User: The target is a winged helix DNA-binding protein from Chromatiales.

Target sequence: MPLQMAVAFMLIVNYEGLTMKELCERLGISQSSTSRNVAALSKYHRLNRPGLDLVRATEDPMERRRKLVHLTSKGRRVAESLKALLEA

Starting minibinder: MSEIEMFKRYYRAGKKSKSKMFKKIGVAGLLRAYVIKKELSEEAKKRYRELAKALDEAKSDEEIEKIAEKAEEYVNE

Modelled complex:
Amino acid sequence: MPLQMAVAFMLIVNYEGLTMKELCERLGISQSSTSRNVAALSKYHRLNRPGLDLVRATEDPMERRRKLVHLTSKGRRVAESLKALLEA
Amino acid sequence: MSEIEMFKRYYRAGKKSKSKMFKKIGVAGLLRAYVIKKELSEEAKKRYRELAKALDEAKSDEEIEKIAEKAEEYVNE
């Protein structure tokens, strides 16, 4: 897992439901780089290339240009494992 | 809690884990905290990019730990 993907994942865990724009702002990198990192964390990276399946970007039904980022079931299990270590 | 402290907590959690993935997540957190602490200065970003590349290429616990040690040095300067 590349560093920028790891940072993006930690932010998504901490701020579940962020827009792609808000994630981009917190990462401090370009929108294209943010989108690439989110794609690598999702089920399909690009053109059916597999990703980690930890997050999912969904379009707002009322505003298709706006995307929200959520954890998948696998992403929640990974996040809970990390949180357990923080709590121990 | 600040983002710096959040990232440092992930670092402490990753150090406790036997998972290379969690260890790398933790070290990535420490590096991110460093850059934020240095207010995104060009020197900090250069060091960040160099260690990020090394972390991406690291395959053993030993390699990850060496990068973690360097990151700790930078944070404590």

Advisor: The structures and binding effects that follow may be plausible, but all are computed predictions, not measurements.

User: What does Lys24Gln do? The binder's Lys24 only grazes target Met1.

Advisor: The modelled interaction gets much weaker, and no reliable pose emerges. Losing so slight a contact hardly explains this. The starting design remains the reference for comparison.

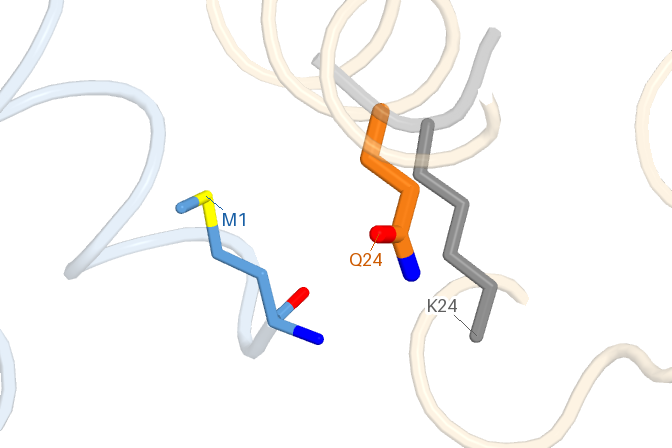
Lys24Gln overlaid near target Met1, with the old side chain gray, the new one orange and target residues blue. In every panel, a dashed line is a polar contact in that particular model; the text follows the consensus of the predictions, so the two can differ.

User: And Arg9Asn+Phe22Tyr? Arg9 rests on target Leu86, and Phe22 on target Val78, Ser81, Leu82 and Leu85.

Advisor: This mutant is much weaker in the model, with no dependable pose. A hydroxyl may be unwelcome in that mostly nonpolar patch, or asparagine may be too short to cover target Leu86.

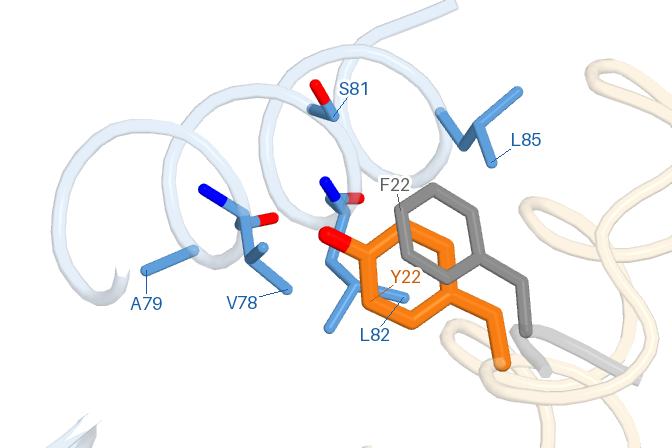
Phe22Tyr overlaid beside target Val78, Ala79, Ser81, Leu82 and Leu85.

User: What about Lys24Gln+Val27Thr? Lys24 brushes target Met1, and Val27 has no stable target contact.

Advisor: The modelled interaction gets stronger, making this the reference. Gln24 hydrogen-bonds to the backbone of target Met1, while binder Ala52 loses contact with target Leu3. Since Lys24Gln alone fares badly, Thr27 evidently matters here, but it makes no steady target contact to explain why.

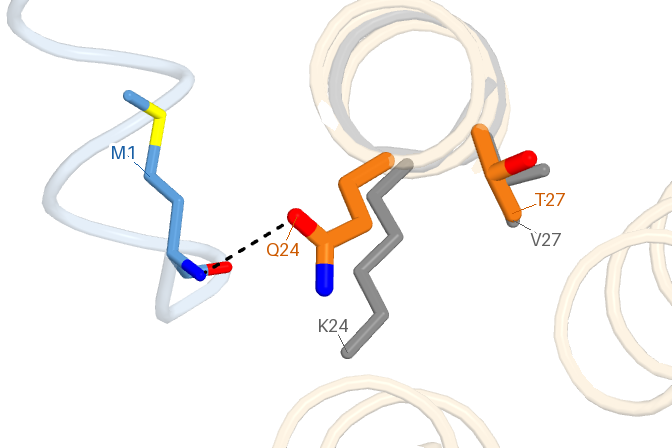
Lys24Gln+Val27Thr with target Met1.

User: Ala28 sits against target Leu3. How does Ala28Ser fare?

Advisor: Predicted binding is about the same, so the reference stays. Ser28 keeps that contact, probably because it is nearly as small. Binder Gln24 gains packing on target Met1, and binder Leu55 leaves target Leu3.

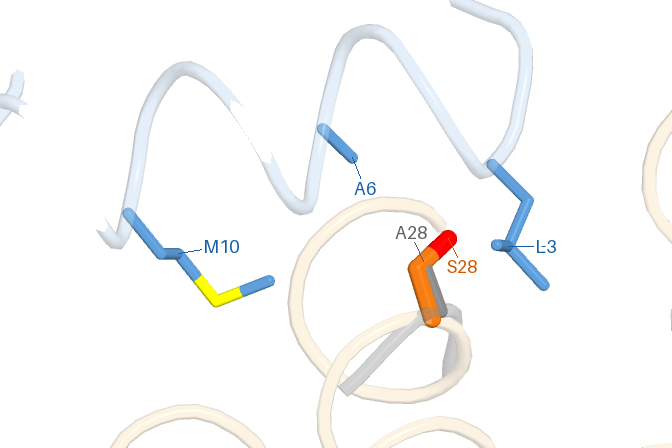
Ala28Ser among target Leu3, Ala6 and Met10.

User: What happens with Phe7Trp+Arg32Lys? Phe7 lies on target Val7, Met10 and Leu11. Arg32 touches target Val7 and hydrogen-bonds to the backbone of target Arg26 and Leu27.

Advisor: The modelled interaction weakens sharply, and the mutant is dropped. Trp7 keeps the same partners, but Lys32 holds only target Leu27. Among other shifts, hydrogen bonds from binder Glu3 to target Tyr15 and binder Lys16 to target Leu85 vanish. Lysine may not bridge two backbone carbonyls as arginine can, or the larger ring may displace the binder.

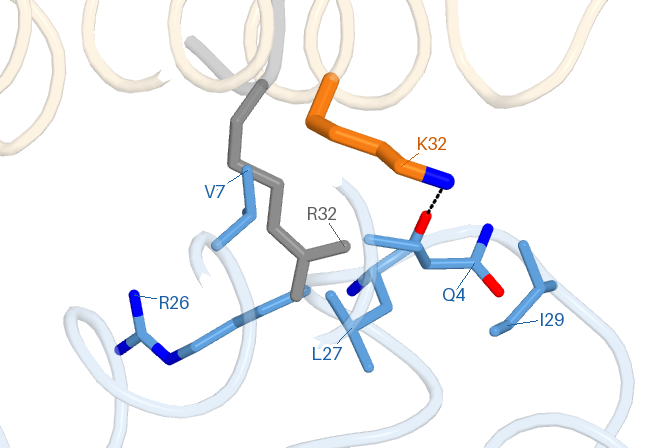
Arg32Lys, with the old binder overlaid, beside target Gln4, Val7, Arg26, Leu27 and Ile29.

User: And Phe7Gln+Tyr48Phe? Phe7 covers target Val7, Met10 and Leu11, and Tyr48 meets target Leu3.

Advisor: Much weaker in the model, with no trustworthy pose. Glutamine is probably a poor cover for three hydrophobic residues, though the missing hydroxyl at binder position 48 could also contribute.

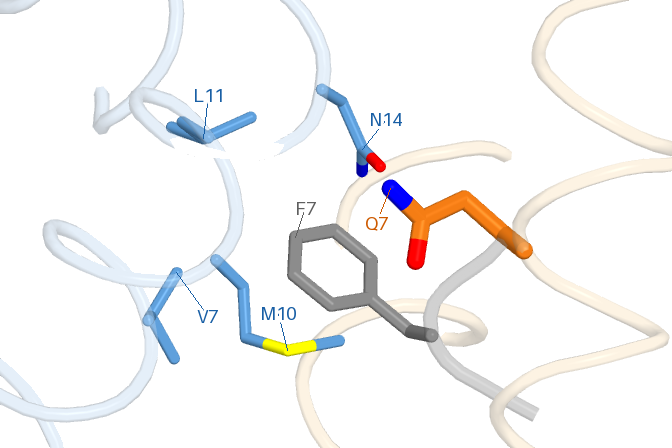
Phe7Gln beside target Val7, Met10, Leu11 and Asn14.

User: How about Glu3Ile+Arg9Ala? Glu3 forms a salt bridge with target Arg26, and both packs against and hydrogen-bonds to target Tyr15. Arg9 leans on target Leu86.

Advisor: The modelled interaction gets far weaker, and the pose is uncertain. Isoleucine cannot make either polar link, and alanine offers little to pack with, so both mutations are plausible causes.

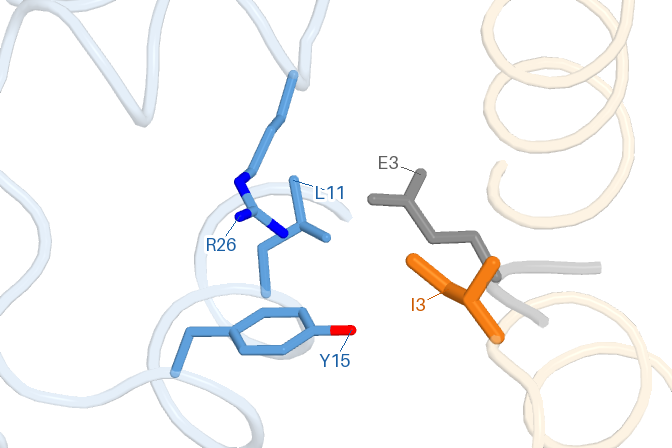
Glu3Ile near target Leu11, Tyr15 and Arg26.

User: Asp56 touches target Pro2 and hydrogen-bonds to the backbone of target Leu3. What does Asp56Glu do?

Advisor: It makes the modelled interaction weaker and is not kept. Glu56 still touches target Pro2 but loses the hydrogen bond. The charge is unchanged, so the extra methylene probably puts the carboxylate out of position.

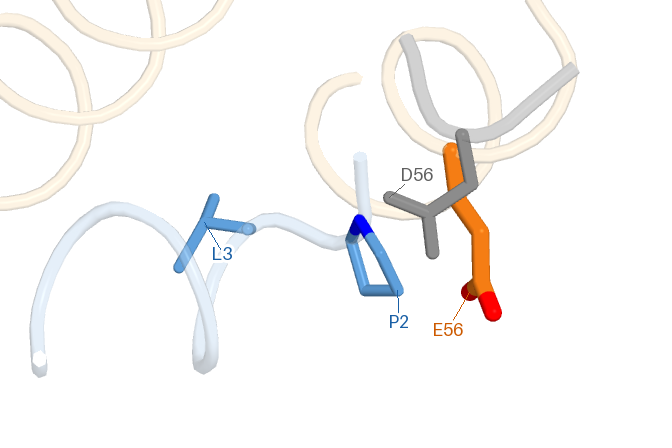
Asp56Glu with target Pro2 and Leu3.

User: What about Ala28Trp, where the alanine contacts target Leu3?

Advisor: Predicted binding gets much weaker, and no convincing pose is found. Alanine and serine both fit, which suggests a space too tight for an indole ring.

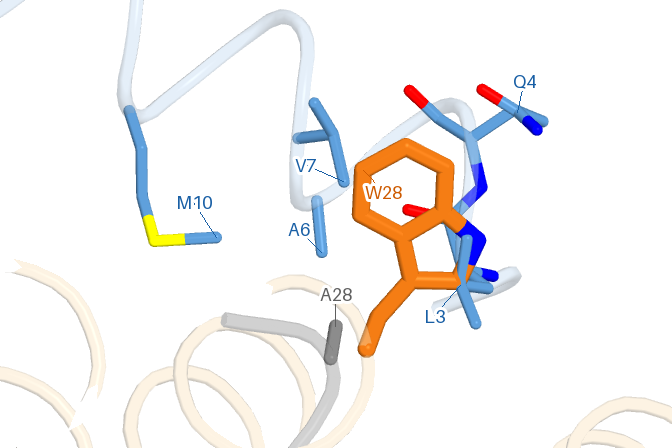
Ala28Trp overlaid among target Leu3, Gln4, Ala6, Val7 and Met10.

User: And Phe22Ile+Tyr48Trp? Phe22 spans target Val78, Ser81, Leu82 and Leu85, while Tyr48 rests on target Leu3.

Advisor: The modelled interaction is far weaker, so the reference holds. Ile22 loses target Val78 and only skims the other three, and Trp48 has no lasting target contact. Binder Ile25 also leaves target Met1. Both new residues are hydrophobic, so shape is the likely problem.

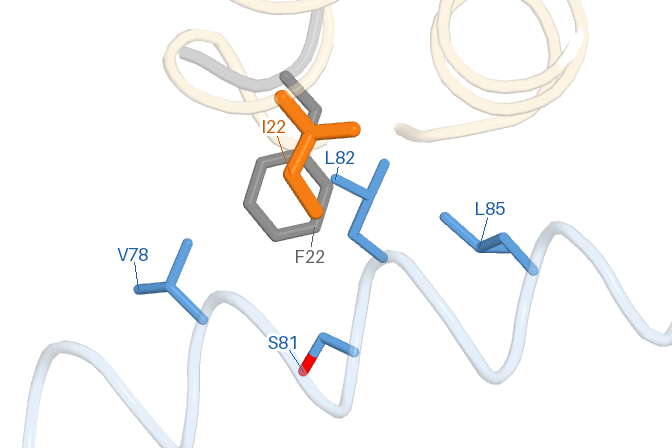
Phe22Ile beside target Val78, Ser81, Leu82 and Leu85.

User: Tyr10 packs against target Met10 and Leu82. How does Tyr10Phe compare?

Advisor: The modelled interaction gets stronger, and this mutant becomes the reference. Phe10 keeps both partners and adds target Val13, while binder Lys16 gains packing on target Leu85. Burying a hydroxyl costs energy unless it finds a partner, so the plain ring probably settles more easily into this nonpolar patch.

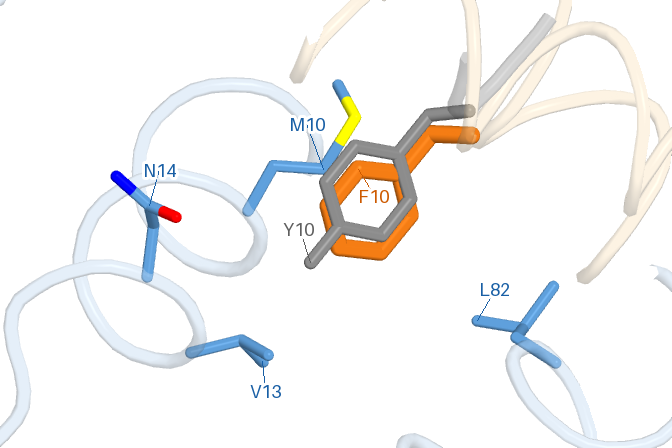
Tyr10Phe among target Met10, Val13, Asn14 and Leu82.

User: What of Glu3Ile+Gly29Val? Glu3 engages target Tyr15 and Arg26, and Gly29 just reaches target Met10.

Advisor: Binding is much weaker in the model, with no reliable pose. Both mutants carrying Ile3 fare badly, which points to its lost polar links, but neither isolates it. Valine could also crowd the space glycine leaves.

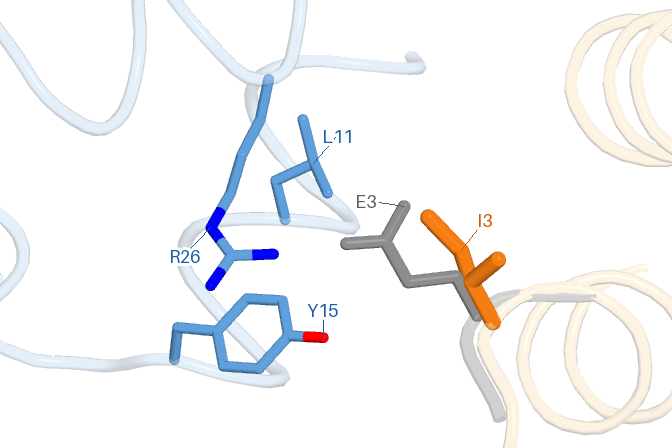
Glu3Ile overlaid near target Leu11, Tyr15 and Arg26.

User: And Met6Gln+Ala13Pro? Met6 contacts target Met10 and Asn14, and Ala13 contacts target Leu82 and Leu86.

Advisor: The modelled interaction gets much weaker, and neither mutation is kept. Gln6 hydrogen-bonds to target Tyr15, but binder Glu3 loses both that residue and target Arg26. Pro13 has no steady target contact. Proline may distort the binder's first helix, or Gln6 may displace Glu3.

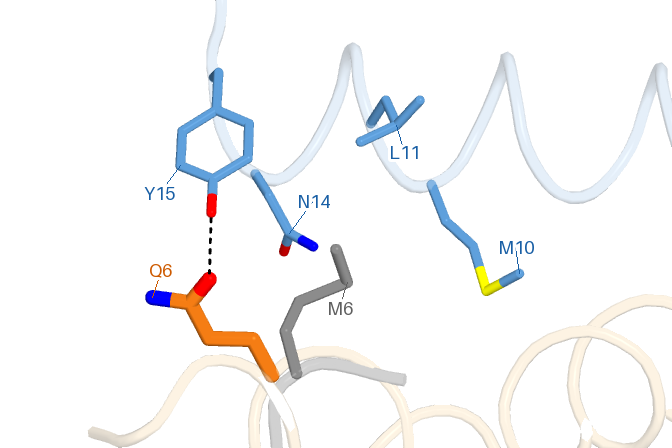
Met6Gln beside target Met10, Leu11, Asn14 and Tyr15.

User: What does Ser19Glu+Leu31Ala do? Ser19 is in a loop with no stable target contact, and Leu31 lies against target Leu3.

Advisor: The modelled interaction strengthens, and both mutations enter the reference. Glu19 makes no steady contact and Ala31 only brushes target Leu3, but binder Gln24 and Ile25 gain packing on target Met1 and Leu82, respectively. The smaller residue may let the second helix seat better, though the two mutations cannot be separated.

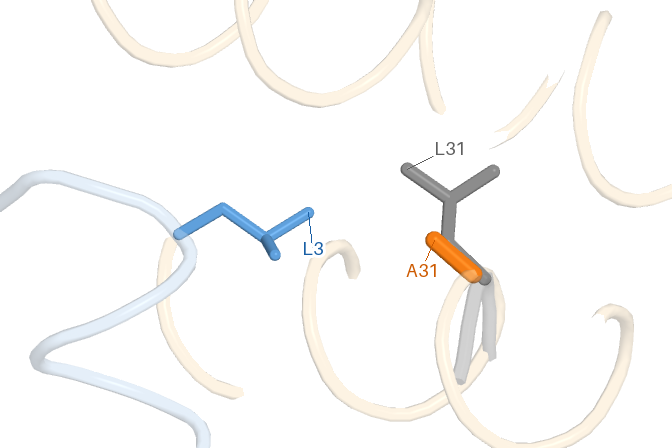
Leu31Ala with target Leu3.

User: How about Glu42Pro+Ile67Val? Neither original residue has a steady contact with the target.

Advisor: The modelled interaction is essentially unchanged, as is the reference. The replacements also make no steady target contact, which probably explains the tolerance.

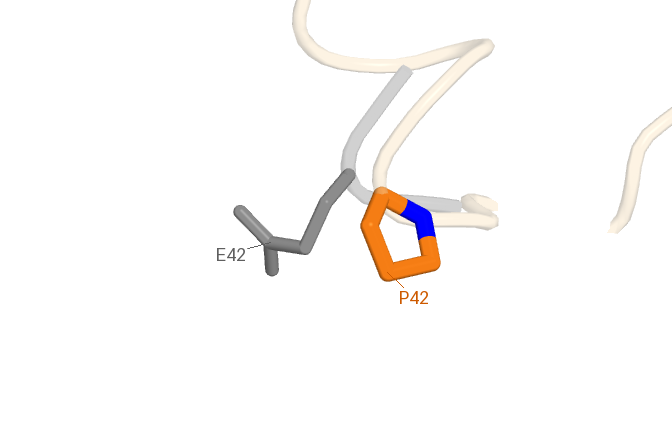
Glu42Pro, with no target residue close enough to draw.

User: And Gly14Pro+Tyr48His? Gly14 lightly touches target Leu82, and Tyr48 packs against target Leu3.

Advisor: Far weaker in the model, with no dependable pose, so the mutant is set aside. Proline may disrupt the binder's first helix, and the smaller, more polar histidine may cover target Leu3 poorly.

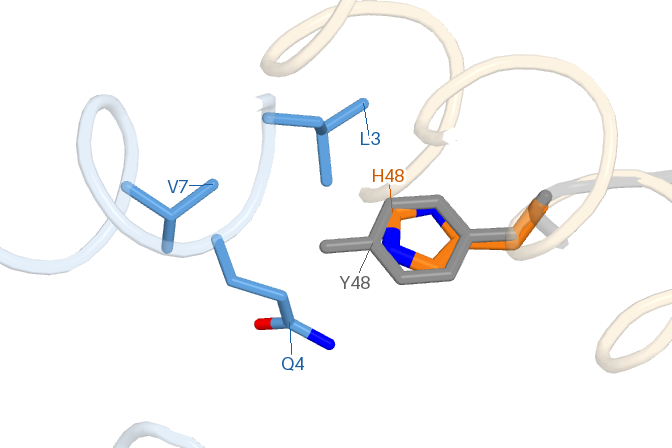
Tyr48His overlaid near target Leu3, Gln4 and Val7.

User: Which design is best overall?

Advisor: The one carrying Tyr10Phe+Ser19Glu+Lys24Gln+Val27Thr+Leu31Ala. Its modelled interaction is much stronger than that of the starting design, and its interface is predicted with confidence.

Final sequence: MSEIEMFKRFYRAGKKSKEKMFKQIGTAGLARAYVIKKELSEEAKKRYRELAKALDEAKSDEEIEKIAEKAEEYVNE

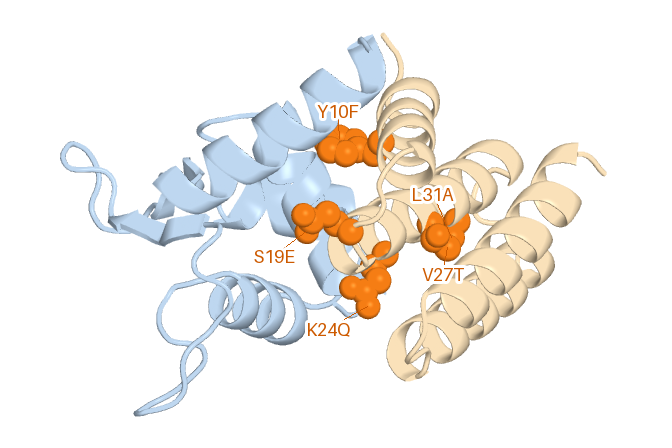
The final complex, with the target pale blue, the binder pale orange and side chains that differ from the start as orange spheres.

User: What does this target want from a binder?

Advisor: The predictions favor closely fitted nonpolar side chains over its helices. Binder Phe7 covers target Val7, Met10 and Leu11, and Phe10 suits target Met10, Val13 and Leu82 better than tyrosine does. Binder Phe22, Ile25 and Ala13 surround target Leu82, with the long chain of Arg9 on target Leu86. Around target Leu3, the favored design has small residues at binder positions 28 and 31, alongside Tyr48, Ala52 and Leu55.

Polar links need the right reach. Binder Glu3 pairs with target Tyr15 and Arg26. Backbone hydrogen bonds join binder Arg32 to target Arg26 and Leu27, binder Asp56 to target Leu3, binder Lys16 to target Leu85, and binder Gln24 to target Met1. Gln24 is favored only in designs that also carry Thr27.

The predictions argue against a bulky residue at binder position 28 and a longer acid at 56. They also discourage replacing binder Glu3, Phe7, Arg9, Phe22, Arg32 or Tyr48, or putting proline at 13 or 14, though that evidence comes only from paired mutations.